Client: My target is the bifunctional protein PyrR from Entomospira: MKIVLDAAEVETIVERMAIDLYLHVPSIENLVLIGIQSRGDKLAERLRILLESKMERDGIQAKLPLGTLNVNFYRDDLVKNYDSPNVRAIDINFDINNKHVILVDDVFYTGRTVRAALDAIFAEGRPSKISMLTLVKRPGRELPVLPEFIGLDVSAADNEYIKVKLKEVEGEDLVSIHPR

My starting minibinder has 63 residues: DDIEIRVYRLRFRNGPALQVSAYRRNPDGEPPALVNSVFIIDPEDVEREAERLLRRYEERRRR

A model of the two together, with the target as the first chain:
Amino acid sequence: MKIVLDAAEVETIVERMAIDLYLHVPSIENLVLIGIQSRGDKLAERLRILLESKMERDGIQAKLPLGTLNVNFYRDDLVKNYDSPNVRAIDINFDINNKHVILVDDVFYTGRTVRAALDAIFAEGRPSKISMLTLVKRPGRELPVLPEFIGLDVSAADNEYIKVKLKEVEGEDLVSIHPR
Amino acid sequence: DDIEIRVYRLRFRNGPALQVSAYRRNPDGEPPALVNSVFIIDPEDVEREAERLLRRYEERRRR
């Protein structure tokens, strides 16, 4: 195990990404957040709190909607090797038509999770724009998509995986590299 | 530092969308490197989004 980000570094990066979002989204009042469970939704909530604080200071009286998606990889060796992500649950209880969606995840790897999430989002409505945000990006992209907002680019070998721990889920903030 | 903007038309169940992506050109023989992308539905937004992606790239590079 190799530690990439400790808790203070995670907090700093999340705060930086909130600043980047606030500076680079032209209509913050039209922004909605959709987090990919189980850590992208927690990150999205942290970002929502930070963004709403900035909006309040600037006299903007709005709450940012937040929804969630559950995306799973199927790897069932008993039935078939199934490697494509699929959306299992959607919790979006607001209108996304003509909104700017920020799609939030903890680790960007192949892009397959993003593709599955796009299919689910466009089944729910017609947002005017979708931007992607990730805490960590690792090598191994397979699709021609890339998040606009990246917390940290991490070098990881093909035989390594990135583990993200968040206080809301694991009781601590930590990003680490592990051998497979 | 040559940036090429590519626009892809994607099909989804409830209608089409556009992917606006920025690519950095590489030395001869190497494929371009994807730098940034965003998804939109209105073709009239393509030029604005392309310009924004270029600005984002320039900001990150100057760091």
């Amino acid at each position: 195990m190799k530690i990439v980000l400790d808790a203070a570094e995670v907090e700093t990066i999340v705060e930086r990404m909130a600043i980047d979002l606030y500076l680079h989204v032209p209509s913050i009042e039209n922004l909605v957040l959709i987090g990919i469970q189980s850590r992208g939704d927690k990150l999205a909530e942290r970002l929502r709190i930070l963004l709403e604080s900035k909006m309040e200071r600037d006299g903007i009286q709005a709450k940012l909607p937040l929804g969630t998606l559950n995306v799973n990889f199927y790897r069932d060796d008993l039935v078939k090797n199934y490697d494509s992500p699929n959306v299992r649950a959607i919790d979006i209880n607001f209108d996304i038509n003509n909104k700017h969606v920020i799609l939030v995840d903890d680790v960007f790897y192949t892009g397959r999770t993003v593709r599955a999430a796009l299919d689910a989002i466009f089944a729910e409505g017609r947002p005017s724009k979708i931007s992607m945000l990730t805490l960590v990006k690792r090598p191994g992209r397979e699709l021609p998509v890339l998040p606009e907002f990246i917390g940290l680019d991490v070098s990881a070998a093909d035989n390594e995986y990135i583990k993200v721990k968040l206080k809301e889920v694991e009781g601590e903030d930590l990003v680490s590299i592990h051998p497979r | 530092d040559d940036i090429e903007i590519r626009v892809y038309r994607l099909r989804f169940r409830n209608g089409p969308a556009l992917q606006v992506s920025a690519y950095r050109r590489n030395p001869d023989g190497e494929p371009p490197a994807l730098v940034n992308s965003v998804f939109i539905i209105d073709p009239e937004d393509v030029e604005r989004e392309a310009e924004r992606l270029l600005r984002r790239y320039e900001e990150r590079r100057r760091r």

What is the site like?

Consultant: On the target, it spans a helix carrying L118 and F122, a strand from K129 to M132, loops around R126 and from R141 to F149, and the helical D20 and H24. All structures and binding effects here come from computation, not measurement.

Client: The start is our first template, and it has no reliable pose to show contacts. True or false: with E49R in its helix, the binder no longer binds as well.

Consultant: True, it is predicted to bind less well. The swap reverses a charge, but neither version docks convincingly, so contacts offer no explanation.

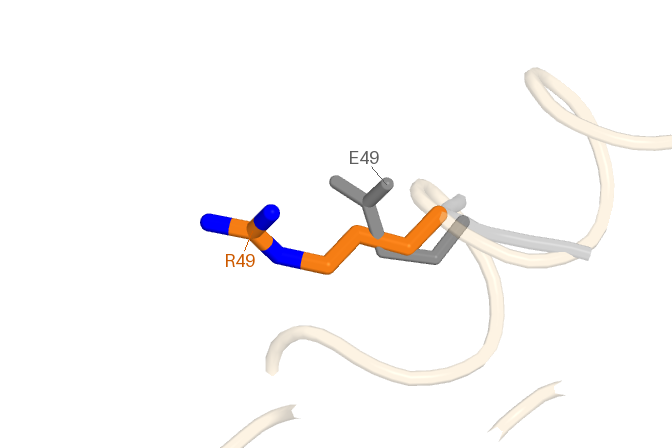
E49R, with the old binder overlaid on the new pose, shows the old side chain in gray and the new in orange; target residues, otherwise blue, are too distant to draw. In every panel, a dashed line is a polar contact in that particular model; only those that persist from model to model count as bonds in the text.

Client: Does G15D, in a binder loop with no established contacts, weaken binding?

Consultant: Yes, in the prediction it does. A flexible glycine becomes an acid, but the pose stays uncertain and so does the cause.

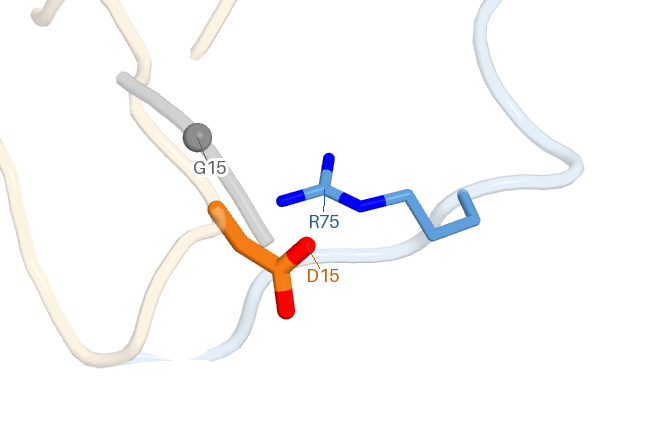
G15D, with the old binder overlaid on the new pose, beside target R75.

Client: The binder's helical R56 has no assignable partner either. Tell me if R56E compromises binding.

Consultant: Yes, modelled binding is compromised. Again there is no dependable pose to interpret, and the start remains the template.

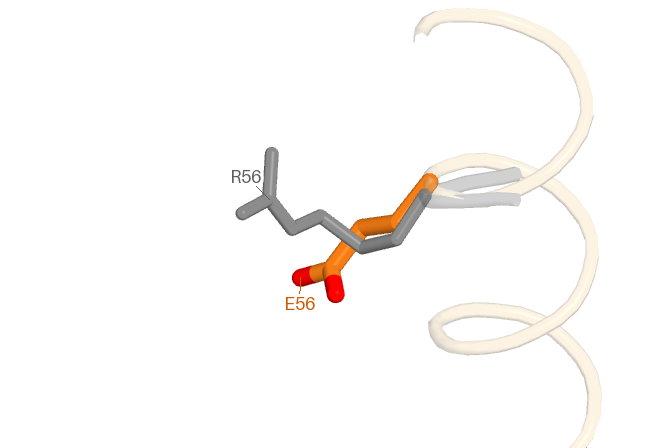
R56E, with the old binder overlaid on the new pose and no target residue near enough to draw.

Client: Does I41T, at a loop position whose contacts are unknown, reduce the binder's affinity?

Consultant: No, it raises predicted affinity greatly, giving a new template with a defined pose. T41 rests against target F122 and R126, hydrogen-bonds to the backbone of P127, and pairs its own backbone with that of S128. Threonine probably suits this spot because it keeps a branched shape while adding a hydroxyl.

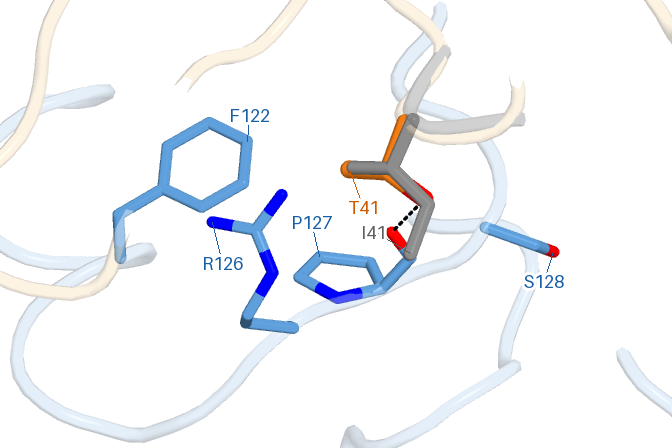
I41T with target F122, R126, P127 and S128.

Client: The binder's helical R52 forms a salt bridge with target E148, near the like-charged K129. True or false: with R52K, it no longer binds as well as the template.

Consultant: True, it is expected to bind far less well. Lysine loses the bridge yet stays near K129, which likely leaves repulsion without compensation.

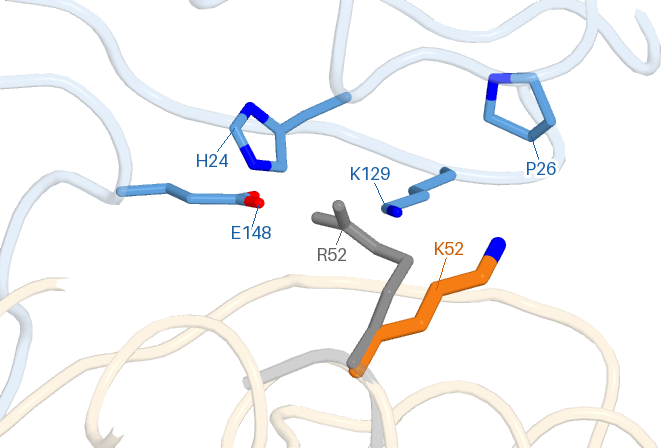
R52K with target H24, P26, K129 and E148.

Client: The backbone of binder G15 now hydrogen-bonds to target R126. Does G15E weaken binding?

Consultant: Yes, predicted binding falls sharply, and the pose becomes unreliable. An acid might seem a good partner for arginine, but aspartate also fares badly here, so the loop may need glycine's small size or backbone freedom.

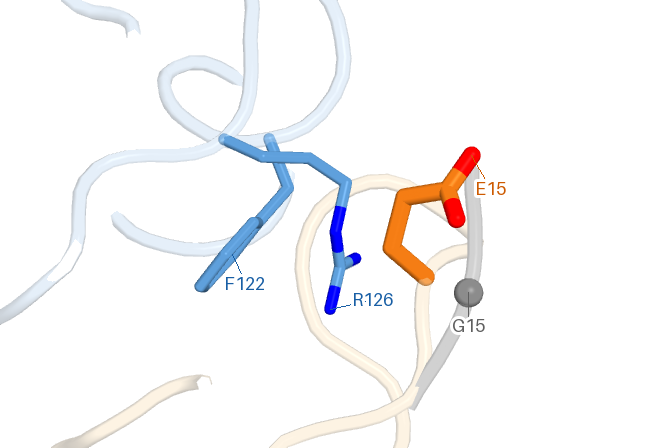
G15E, overlaid on the earlier pose, with target F122 and R126.

Client: L34, in the binder's third strand, lies against target R141, P144, V145 and L146. Tell me if L34A compromises binding.

Consultant: No, computed binding is essentially intact, though the template keeps leucine. Alanine touches only L146, and binder R56 leaves target F149. A new hydrogen bond from binder Y23 to the backbone of target P144 may offset those losses.

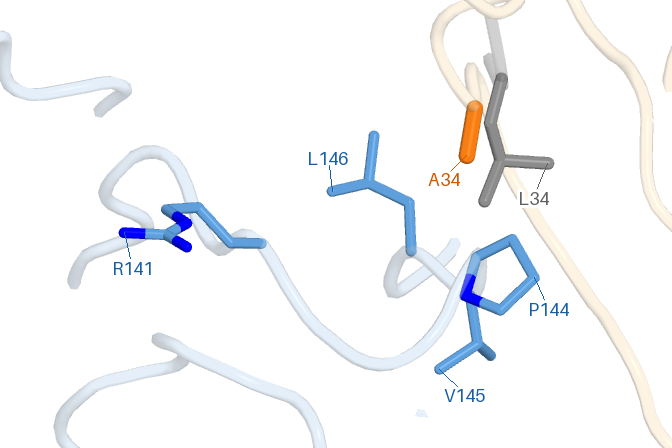
L34A with target R141, P144, V145 and L146.

Client: Q19, in the binder's second strand, hydrogen-bonds to the backbone of target P144. Does Q19T reduce affinity?

Consultant: Yes, it reduces predicted affinity. Threonine only grazes P144, and binder S37 loses its backbone pairing with target L146. The shorter side chain probably cannot reach where glutamine's amide does.

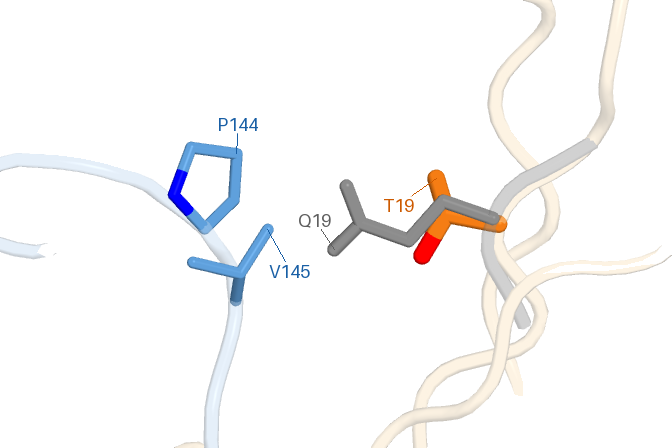
Q19T with target P144 and V145.

Client: N36, in the binder's third strand, sits against target E148. True or false: with N36S, the binder no longer binds as well.

Consultant: False; it is predicted to bind far better, and the swap joins the template. Serine is smaller and still polar, but it sits against E148 too, so the contacts don't explain the gain.

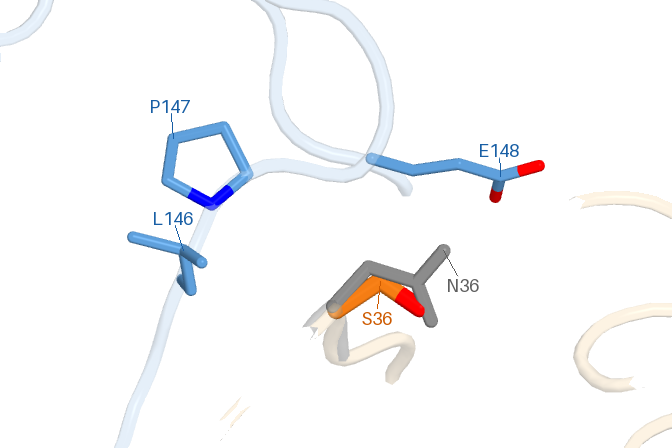
N36S with target L146, P147 and E148.

Client: Binder L34 still meets target R141, P144, V145 and L146. Does L34V weaken binding?

Consultant: No, modelled binding looks unaffected, and the template stands. Valine keeps those partners, so a smaller hydrophobic group seems sufficient. Binder S37 gains contact with target V145, while binder S36 loses its contact with E148.

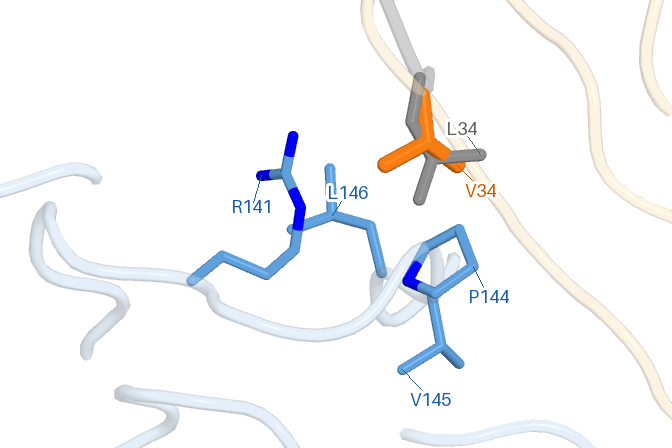
L34V with target R141, P144, V145 and L146.

Client: In the binder's helix, R52 bridges to target E148 near K129, and R60 hydrogen-bonds to E148's backbone. Tell me if R52F/R60K compromises binding.

Consultant: No, predicted binding is about the same, and neither swap is carried forward. F52 leans on target H24 and E148, while K60 keeps the backbone bond and adds a salt bridge to E148. Binder S36 also gains a hydrogen bond to E148, and binder R56 trades its bond to that backbone for packing. Unlike lysine, phenylalanine removes the charge near K129, which may help, but the two swaps' effects cannot be separated.

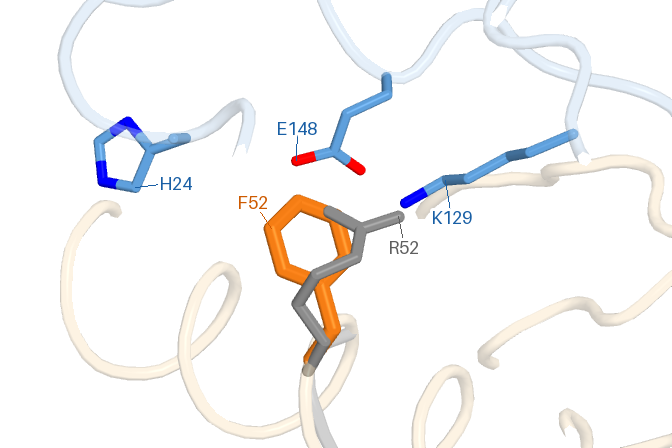
R52F with target H24, K129 and E148.

Client: Binder G15 bonds to target R126, and L34 covers the target loop around P144. Does G15E/L34T reduce affinity?

Consultant: Yes, it greatly reduces computed affinity, leaving no trustworthy pose. G15E alone does that on an earlier template, so it could be enough here. The effect of L34T itself is unknown.

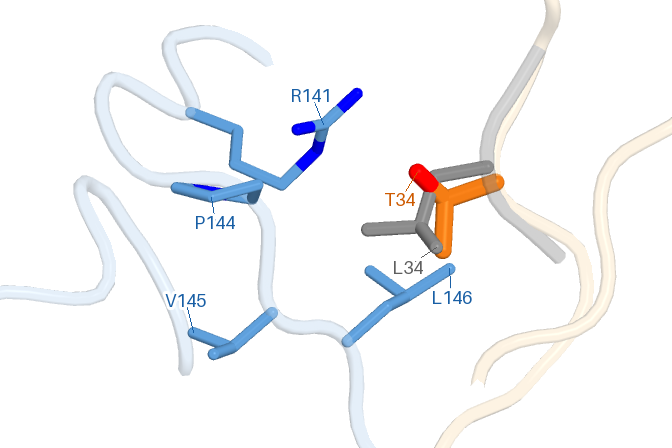
L34T, overlaid on the earlier pose, with target R141, P144, V145 and L146.

Client: F12, in a binder loop, nestles against target R115, L118, D119 and F122, while binder Q19 bonds to P144's backbone. True or false: with F12M/Q19E, the binder no longer binds as well.

Consultant: True, it is predicted to bind far less well. M12 keeps only F122, and E19 merely brushes P144 and V145. Binder N14 loses its packing with target F122 and a hydrogen bond to R126, and binder F39 loses its packing with I130. Methionine lacks the broad ring, and glutamate cannot donate a hydrogen bond to a backbone carbonyl, so either or both may be responsible.

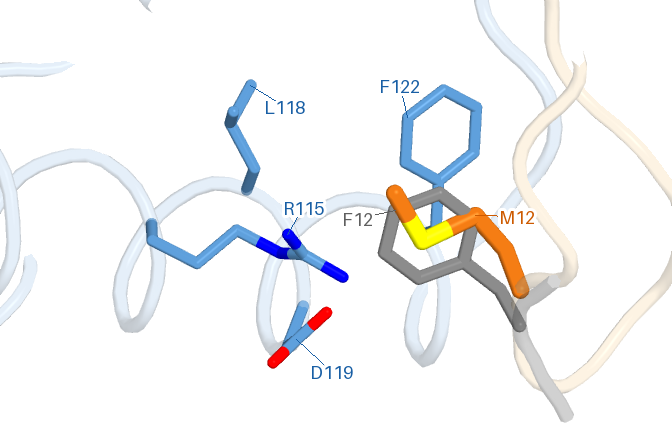
F12M with target R115, L118, D119 and F122.

Client: S21, in the binder's second strand, hardly reaches target P144. S37, in its third, hydrogen-bonds to target L146's backbone through both backbone and side chain. Does S21N/S37T weaken binding?

Consultant: No, it strengthens predicted binding, and both swaps enter the template. N21 hydrogen-bonds to P144's backbone, while T37 keeps serine's bonds and adds packing against target M132 and V145. Asparagine's reach and threonine's extra methyl are both plausible contributors, though neither is tried alone.

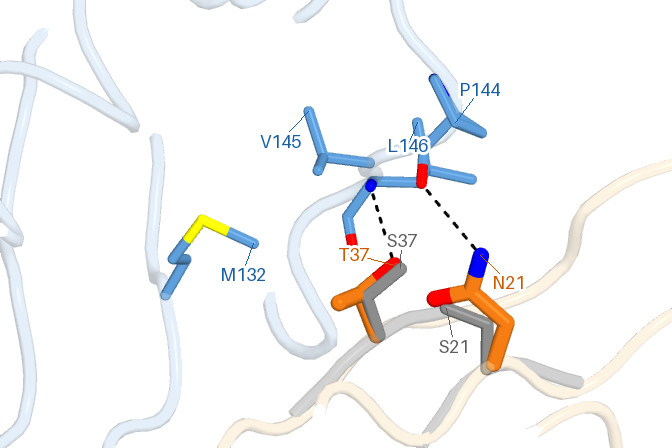
S21N/S37T with target M132, P144, V145 and L146.

Client: On this template, binder L34 again touches target R141, P144, V145 and L146. Tell me if L34A compromises binding.

Consultant: Yes, modelled binding is compromised this time. Alanine makes only a backbone hydrogen bond to R141, and binder S36 loses contact with target E148. No new bond from binder Y23 appears, which suggests that tolerating alanine depends on compensation elsewhere.

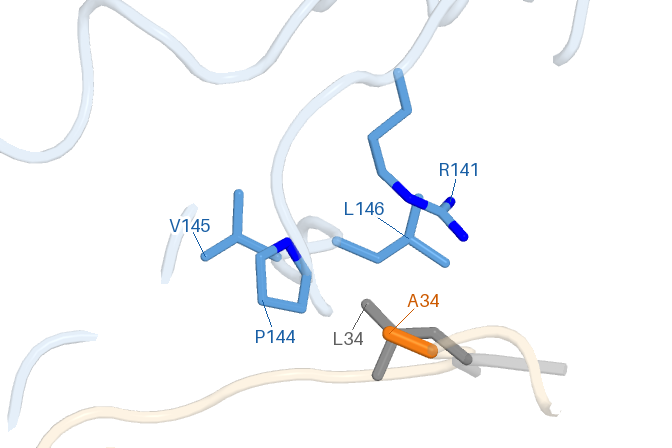
L34A with target R141, P144, V145 and L146.

Client: R11, in the binder's first strand, hydrogen-bonds through its backbone to target R115. Does R11D reduce affinity?

Consultant: No, it leaves predicted affinity about as is, and the template keeps arginine. D11 makes the same backbone bond, which is probably why reversing the charge matters little.

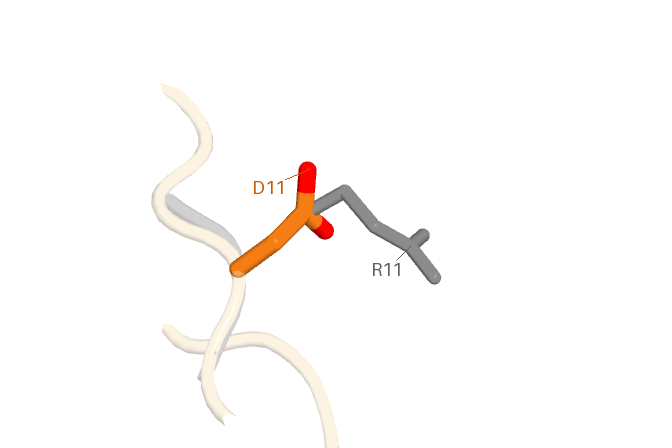
R11D, with no target residue near enough to draw.

Client: Which design comes out best overall?

Consultant: The one carrying S21N/N36S/S37T/I41T, which has a confidently modelled interface and is predicted to bind far better than the start: DDIEIRVYRLRFRNGPALQVNAYRRNPDGEPPALVSTVFITDPEDVEREAERLLRRYEERRRR

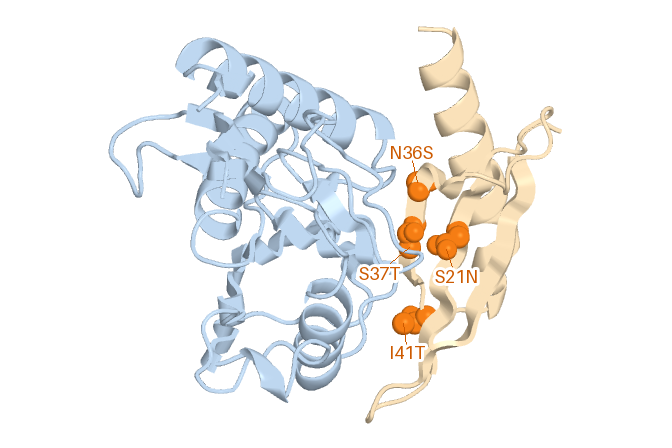
The whole final complex, with the target pale blue, the binder pale orange and side chains that differ from the start as orange spheres.

Client: What does this target want from a binder?

Consultant: The predictions favor backbone pairing supported by close packing. Binder T37, F39 and T41 pair with target L146, I130 and S128 respectively, while the binder's aromatic F12 and F39 cover the helix around target L118. They favor threonine at binder position 41, serine at 36, glycine at 15, and leucine or valine at 34. Amides at 19 and 21 reach target P144's backbone, although N21's benefit is seen only together with T37. From the binder's helix, E49 forms a salt bridge with target K129, R52 with E148, and R56 with D20 and E148.

On the binder, the predictions argue against acids at 15, threonine at 19, lysine at 52, F12M/Q19E together, and alanine at 34 in the best design. Charge reversals at 49 and 56 also look unfavorable, though that evidence comes only from the starting design.